# Mutations in a minibinder against a Pseudonocardia anti-sigma factor antagonist

The surface covered by this minibinder was a patch of helices and adjoining loops on an anti-sigma factor antagonist from Pseudonocardia. The binder itself was 88 residues long and largely helical. All structures and binding effects described here were computed, and none was measured.

Target sequence: MSDGDHPTMSVAVRQENETTTVVTVQGEVDLLTARQLMDALEQVWLERPQVTCVVIDLSGVTFLGSSGLGVLADLAGRTTSHTPGGIGPAVRLVAPKDNDAVIRPWTTMNLQQILPLHEDVESALAAS

Starting binder sequence: SIAIRASVDFVNEHPEISFLLTAVGEGRLISHDLIVLVIIYKEMLKKKTLEEVKDYYDELADFFKRYPEFAKQLRRVYRAALIVVARN

Modelled complex:
């Protein structure tokens, strides 16, 4: 069966408020689909330069490949000048503790200190 | 990006994996994969036993499949960690 004829990842974008965008990811995040995620975030920045916080909700992710992890690490570490004062949008990651596809690399690679995961979107938004 | 720059700096301090930078510069390894390879290498170096380092082979296997043209060179990340940990 070829997954090339069927989408393996989907991205939905919504505005939580005027300064916060939530990007919800479903399915598999690998080399190819991680590029789609980057494109979606770049589009948010182009269309809404007032956004200072992006929440990436990984709760629907069923597979997180190593290239997808590399994209997430790069996105979380980015600094941009879209916000006055030289501070780019904060990128916050969400995955519930029972999502083993996402949580496993955090345990194995000890990522929580450098790429914090929040339990849900509400918790990610409260972490100002 | 800060993550890419930190990865480059780390590799510059660890000549046993310097081939990773050459591969990125030649377009044979994407920079996002460099980030993950450096993270994996750092974690392997923290281990106290060779058995613990060997647990990371599965984390690297995806890279061997995606970069078949230089998979032997990519296995050097794993072997370099084994050698460093074995000397400690």
């Amino acid at each position: 069966m070829s997954d090339g004829d069927h989408p393996t990842m989907s991205v939905a974008v919504r505005q939580e408020n005027e300064t916060t965008t939530v990007v919800t990811v479903q399915g598999e995040v690998d080399l190819l689909t991680a590029r789609q995620l980057m494109d979606a975030l770049e589009q948010v920045w182009l269309e809404r330069p007032q956004v200072t916080c992006v929440v990436i909700d990984l709760s629907g992710v069923t597979f997180l490949g190593s290239s997808g992890l590399g994209v997430l690490a790069d996105l979380a570490g980015r600094t941009t000048s879209h916000t006055p004062g030289g501070i780019g949008p904060a990128v916050r990651l969400v995955a519930p503790k029972d999502n083993d596809a996402v949580i496993r690399p955090w345990t194995t690679m000890n990522l929580q200190q450098i790429l914090p995961l929040h339990e849900d979107v509400e918790s990610a938004l409260a972490a100002s | 990006s800060i993550a890419i720059r930190a990865s480059v700096d780390f590799v510059n301090e660890h000549p046993e994996i310097s081939f990773l930078l050459t591969a990125v510069g030649e377009g044979r390894l994407i920079s996002h994969d460099l980030i993950v390879l450096v993270i994996i290498y750092k974690e392997m170096l923290k281990k106290k036993t060779l058995e613990e380092v060997k647990d990371y082979y599965d984390e690297l296997a995806d890279f061997f499949k995606r970069y078949p043209e230089f998979a032997k060179q990519l296995r050097r990340v794993y072997r370099a960690a084994l050698i460093v940990v074995a000397r400690n």

Each candidate was made from the working design, meaning the best design up to that point, and compared with it. The starting design could not be placed on the target with confidence, so its contacts were unknown.

## I40Y

The I40Y candidate was predicted to bind more weakly than the working design. The mutation replaced a branched aliphatic side chain in the binder's third helix with a larger aromatic one. Neither version had a reliable pose, so no contact explained the result.

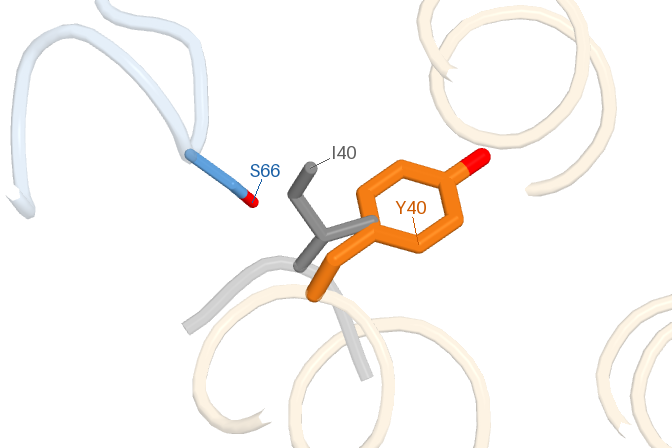
I40Y near target S66, with the old binder laid onto the new pose, the old side chain gray, the new one orange and the target blue. Throughout, dashed lines are the polar contacts of just the one model drawn; the text counts only contacts that most of the models share.

## K46L

With K46L, predicted affinity decreased. Leucine removed a positive charge from the binder's third helix and added hydrophobic surface. The placement on the target remained uncertain, and so did the cause.

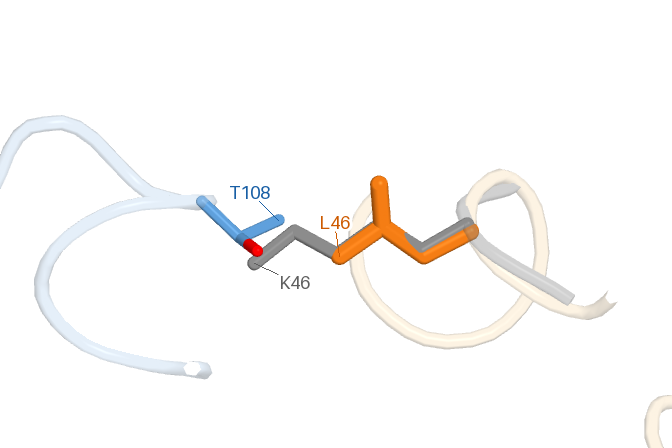
K46L beside target T108, with the old binder laid onto the new pose.

## S1Y and V36S

The pair S1Y and V36S was computed to be detrimental. It put an aromatic ring at the binder's N-terminus and a small polar group in place of a hydrophobic one in the third helix. No dependable contacts emerged, and the two effects could not be separated.

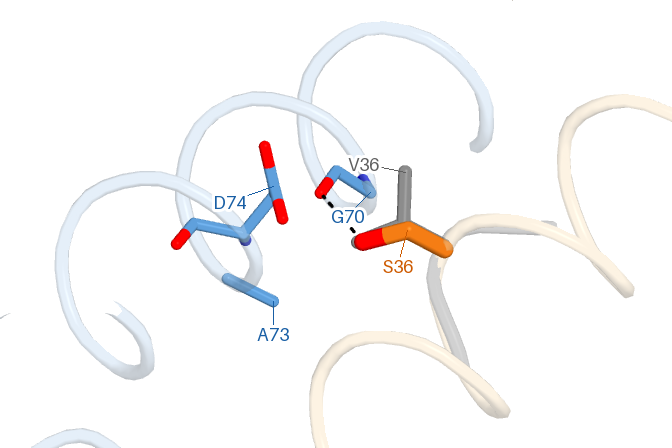
V36S with target G70, A73 and D74, the old binder superposed on the new pose.

## E43M

The modelled grip on the target loosened with E43M. An acidic side chain in the binder's third helix became a flexible, nonpolar one, but the complex was too uncertain to show why that mattered.

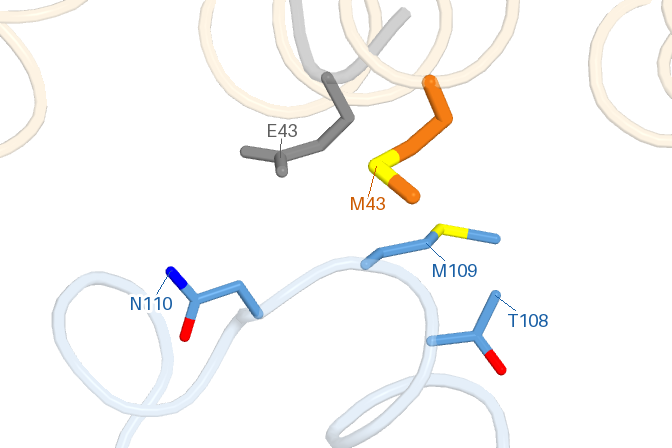
E43M with target T108, M109 and N110.

## H32I

The H32I candidate and the working design were predicted to bind about equally well. This candidate did have a well-defined pose, in which isoleucine on the binder's third helix lay against target S67, G70, V71 and D74. The clearer placement brought no overall advantage, and the mutation was not carried forward.

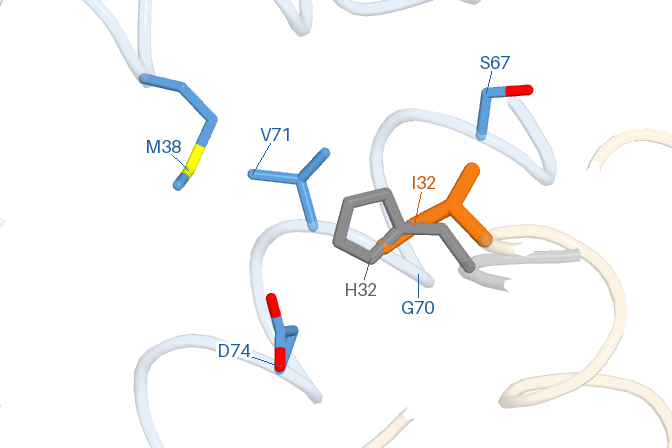
H32I among target M38, S67, G70, V71 and D74.

## V36L

As a result of V36L, computed affinity fell. Leucine kept this third-helix position of the binder hydrophobic while adding a carbon and moving the branch point outward. Without a trustworthy pose, its fit could not be judged.

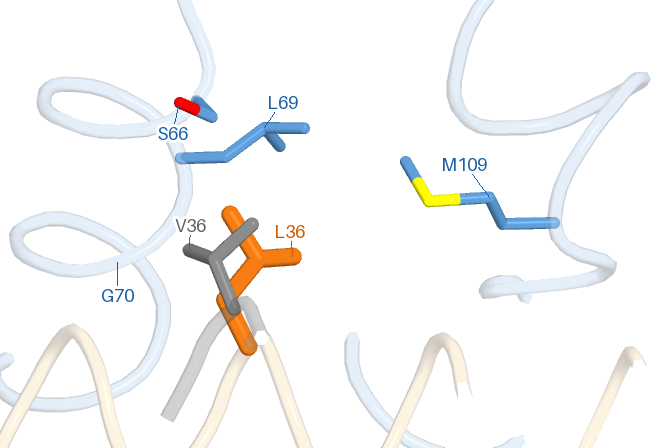
V36L with target S66, L69, G70 and M109.

## I39V

The prediction for I39V was unfavorable. Valine shortened a side chain in the binder's third helix by one carbon. Whether that cost a contact was unknown, because neither design was reliably placed.

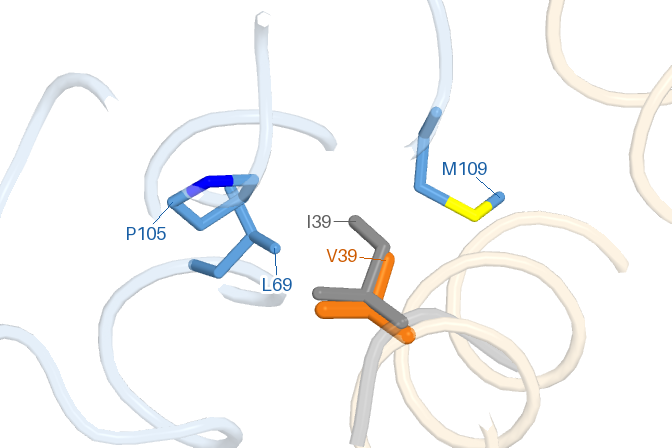
I39V with target L69, P105 and M109, the old binder laid onto the new pose.

## E43Q

The E43Q candidate was expected to hold the target more loosely. Glutamine preserved the approximate shape of binder E43 while removing its charge. Since methionine had also fared worse, the charge may have been useful, although there were no reliable contacts to confirm it.

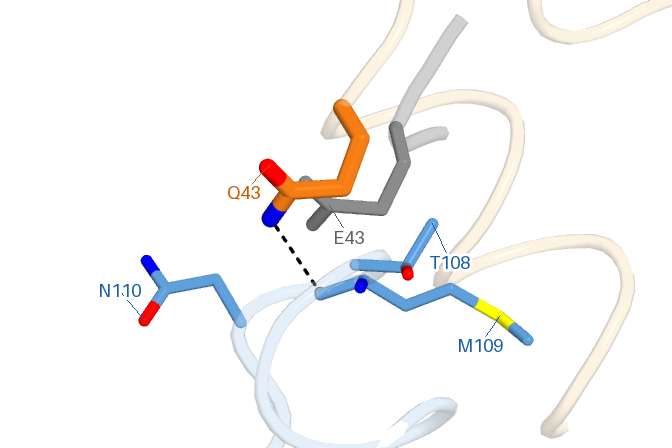
E43Q alongside target T108, M109 and N110.

## I17L

Compared with the working design, the I17L candidate was modelled as a weaker binder. The mutation changed only the branching of a side chain in a binder loop. The pose stayed unresolved and offered no explanation.

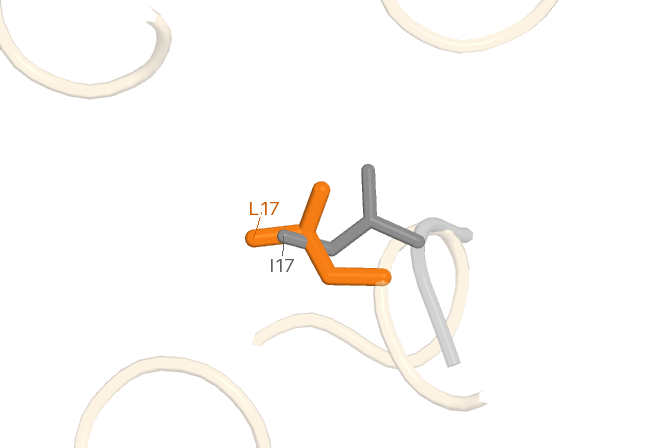
I17L, with no target residue close enough to be drawn.

## H32K and E43H

Together, H32K and E43H lowered predicted affinity. They made the binder's third helix more positive by adding a lysine and removing an acid. The result fit a preference for glutamate at position 43, but with two mutations and no secure pose, neither could be singled out.

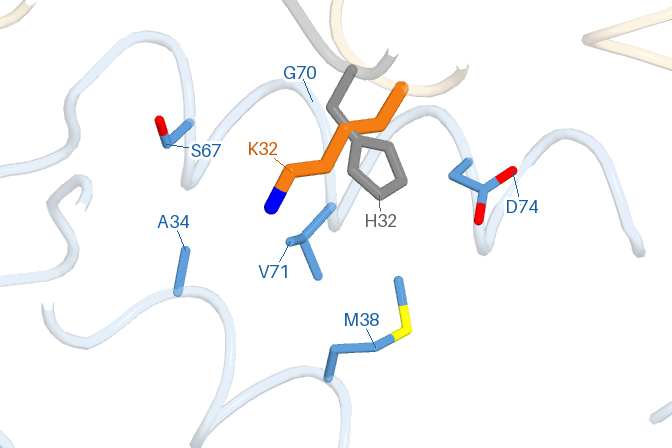
H32K among target A34, M38, S67, G70, V71 and D74.

## Y67E

Y67E was computed to be highly beneficial. The binder now took a well-defined pose, with the new loop glutamate resting against target G65 and S66 and hydrogen bonding to both the backbone and the side chain of S66.

Target S66 lay at the start of a helix. Backbone NH groups in such places lack their usual helical partners and often welcome a carboxylate, which probably explained why glutamate suited the site better than a bulky, neutral tyrosine. This candidate became the working design.

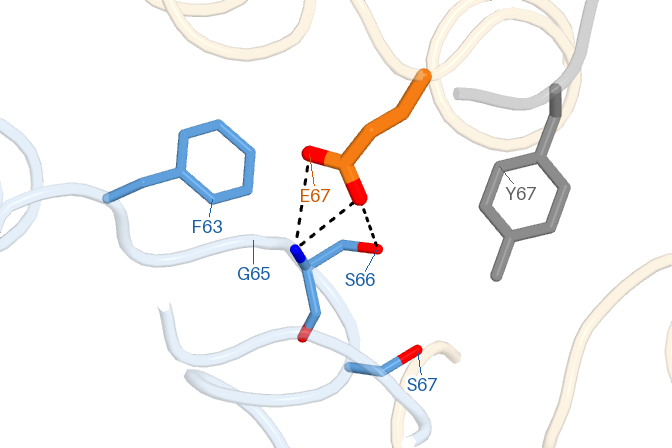
Y67E with target F63, G65, S66 and S67, the old binder laid onto the new pose.

## L60F

The predicted grip loosened with L60F. In the binder's fourth helix, leucine and phenylalanine both touched target T108 and M109, so the larger ring reached no new partner. Nearby, binder F63 gained contact with target T108, while binder E59 lost a backbone hydrogen bond to target R104. The extra bulk may have shifted how the helix sat, and leucine was retained.

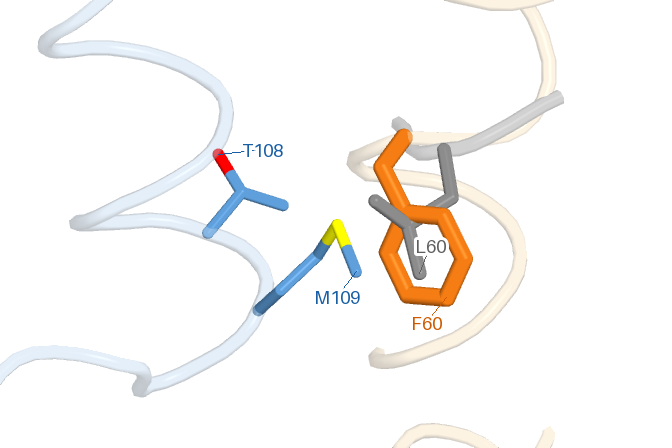
L60F against target T108 and M109.

## D33N

The D33N candidate was expected to bind about as tightly as the working design. Aspartate in the binder's third helix had hydrogen bonded to target S66 and S67, including the S67 backbone, whereas asparagine kept only the bond to S66.

Elsewhere, binder V36 met target M109 and binder E43 formed a hydrogen bond with target N110. Binder I39 and Y56 lost their packing against target M109 and T108, respectively, and the backbone bond from binder E59 to target R104 disappeared. These changes may have balanced out, and the mutation was not kept.

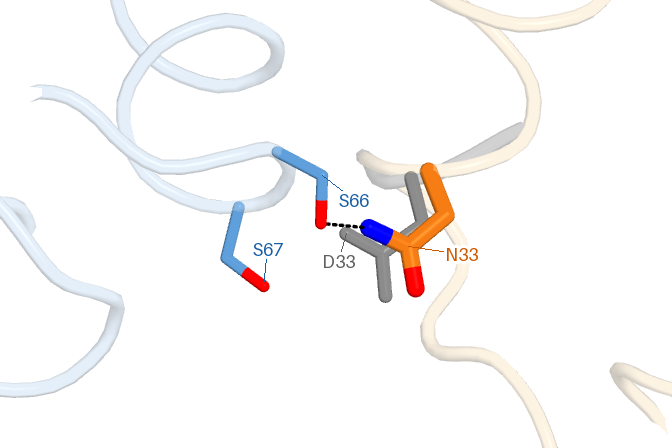
D33N beside target S66 and S67.

## I39V and E59D

With I39V and E59D combined, modelled affinity decreased. Binder I39 had reached target M109, L111 and I114, but valine touched only M109. In the binder's fourth helix, D59 preserved the interactions of glutamate, including the salt bridge with target R104 and the hydrogen bond to target T108.

Reduced hydrophobic packing was the more visible explanation, and I39V alone had also hurt the starting design. E59D was never tested separately, so it could have contributed. Neither mutation was carried forward.

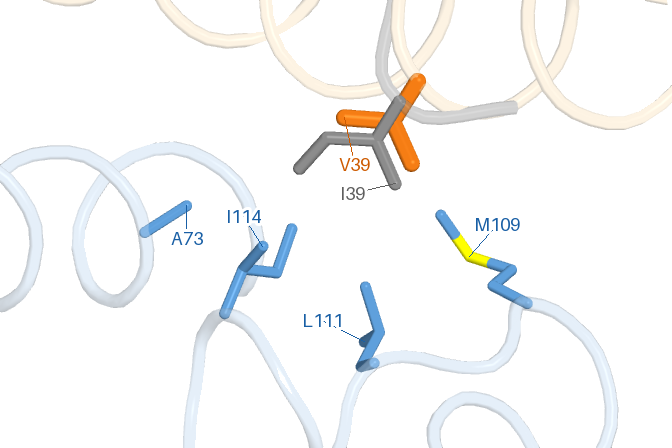
I39V with target A73, M109, L111 and I114.

## D33Q and F63I

The computed verdict on D33Q with F63I was favorable. Binder Q33 kept a hydrogen bond to target S66 and gave up those to S67, its longer side chain lying against both serines. In the binder's fourth helix, I63 maintained the contacts of phenylalanine with target R104 and P105 and added T108.

Binder V36 also gained contact with target M109, binder D62 met target R104, and binder Y56 hydrogen bonded to the backbone of target T108. In exchange, binder I39 and Y56 parted from target I114 and M109, respectively, and binder E59 lost its backbone bond to target R104.

A more compact side chain at 63 and a longer one at 33 may have let the two helices settle better, though neither mutation was isolated. Both joined Y67E in the working design.

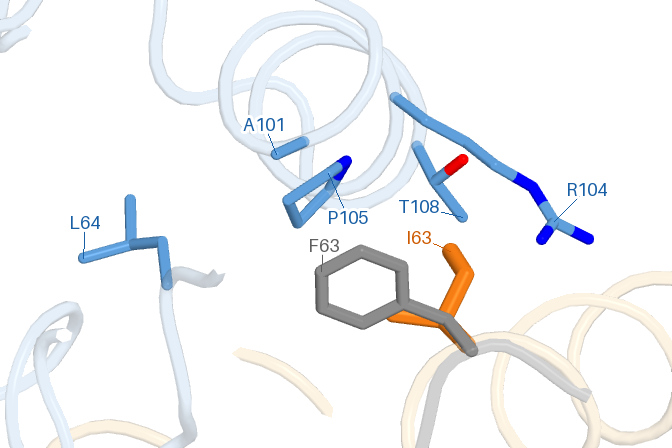
F63I among target L64, A101, R104, P105 and T108.

## H32S

With H32S, the expected grip on the target loosened sharply. Binder H32 had covered target G70, V71 and D74 and hydrogen bonded to D74, while the serine candidate could no longer be placed reliably. Glycine leaves a hollow on a helix surface, and serine was probably too small to fill the one at target G70. That reading also fit the earlier tolerance of isoleucine, though the lysine-containing pair suggested that size alone was no guarantee. Histidine stayed.

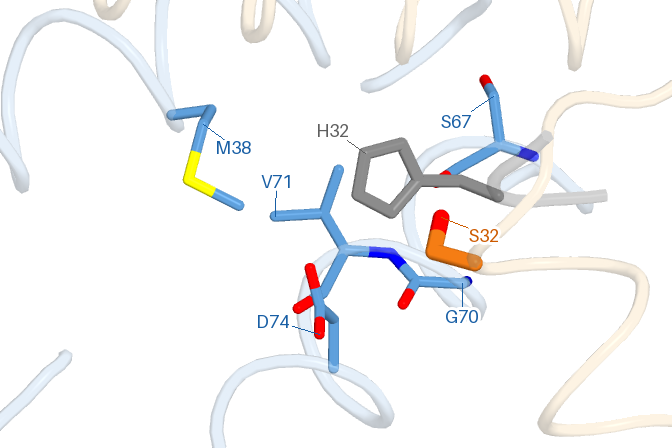
H32S with target M38, S67, G70, V71 and D74, the candidate laid onto the earlier design's pose.

## I39Q

The I39Q candidate roughly matched the working design in predicted binding. By this stage binder I39 touched only target M109, and glutamine did the same, perhaps through its methylene groups. Reach may therefore have mattered more than strict hydrophobicity, although the shorter valine had been tested only in earlier designs. Isoleucine was retained.

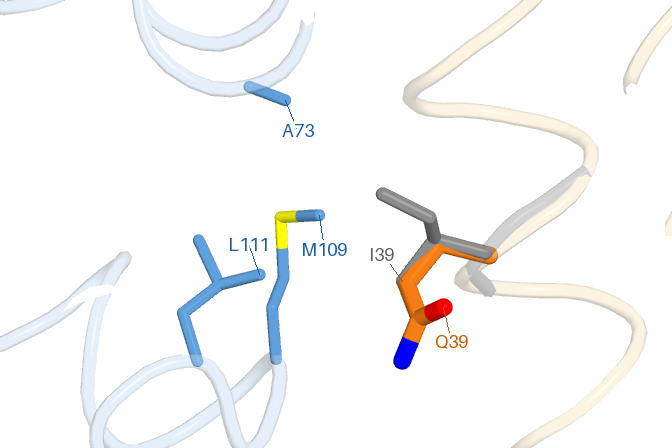
I39Q near target A73, M109 and L111.

## S1R

After S1R, computed affinity held about level. The binder's N-terminal serine had hydrogen bonded to target D74. Arginine instead lay against D74 and brought its positive charge near target R78. Any benefit from packing may have been cancelled by repulsion and the lost bond, and the working design was unchanged.

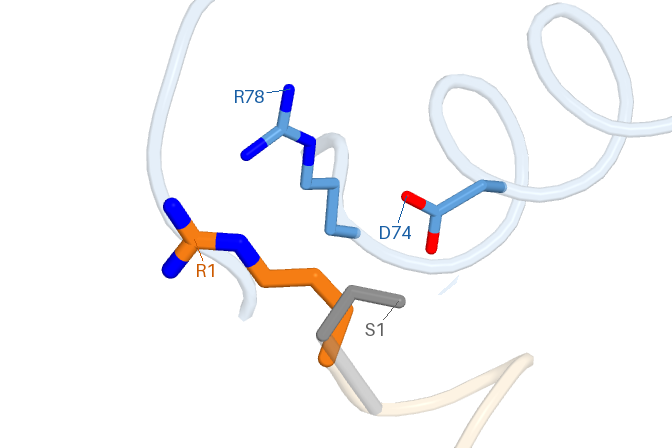
S1R with target D74 and R78.

## The design with D33Q, F63I and Y67E

The best design overall carried D33Q, F63I and Y67E. It was predicted to bind far better than the starting design and had a confidently modelled interface.

Final binder sequence: SIAIRASVDFVNEHPEISFLLTAVGEGRLISHQLIVLVIIYKEMLKKKTLEEVKDYYDELADIFKREPEFAKQLRRVYRAALIVVARN

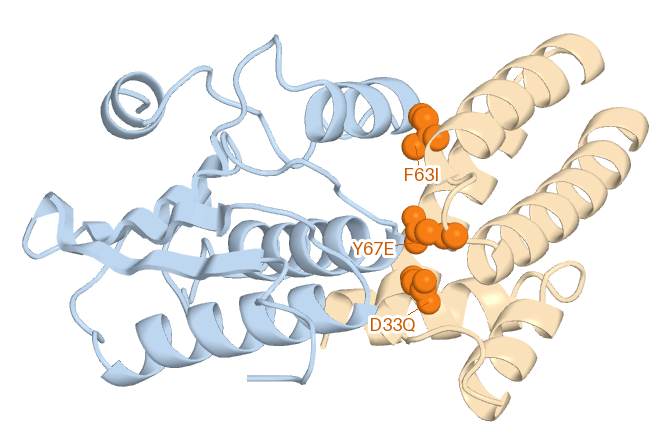
The whole final complex, with the target pale blue, the binder pale orange and the side chains that differ from the start as orange spheres.

## What the predictions favored

The clearest preference was for glutamate at binder position 67, where it could accept hydrogen bonds from target S66 at the start of a helix. Binder Q33, F64 and F70 gathered around the same serine. Glutamine at 33 was favored as a pair with isoleucine at 63, which lay against target R104, P105 and T108. At binder position 32, the predictions favored enough bulk to cover target G70 and V71, with histidine also supplying a hydrogen bond to target D74.

Much of the remaining interface was nonpolar packing, with binder V36, I39 and I40 against target M109 and binder Y56 and L60 against target T108. Salt bridges joined binder E59 and D62 to target R104, and binder R66 to target E28, though their individual worth was not tested.

On the binder, the predictions argued against shrinking position 32 to serine or 39 to valine, and against enlarging 36 to leucine, 40 to tyrosine or 60 to phenylalanine. They also favored keeping I17, E43 and K46, on the less certain evidence of candidates with no reliable pose.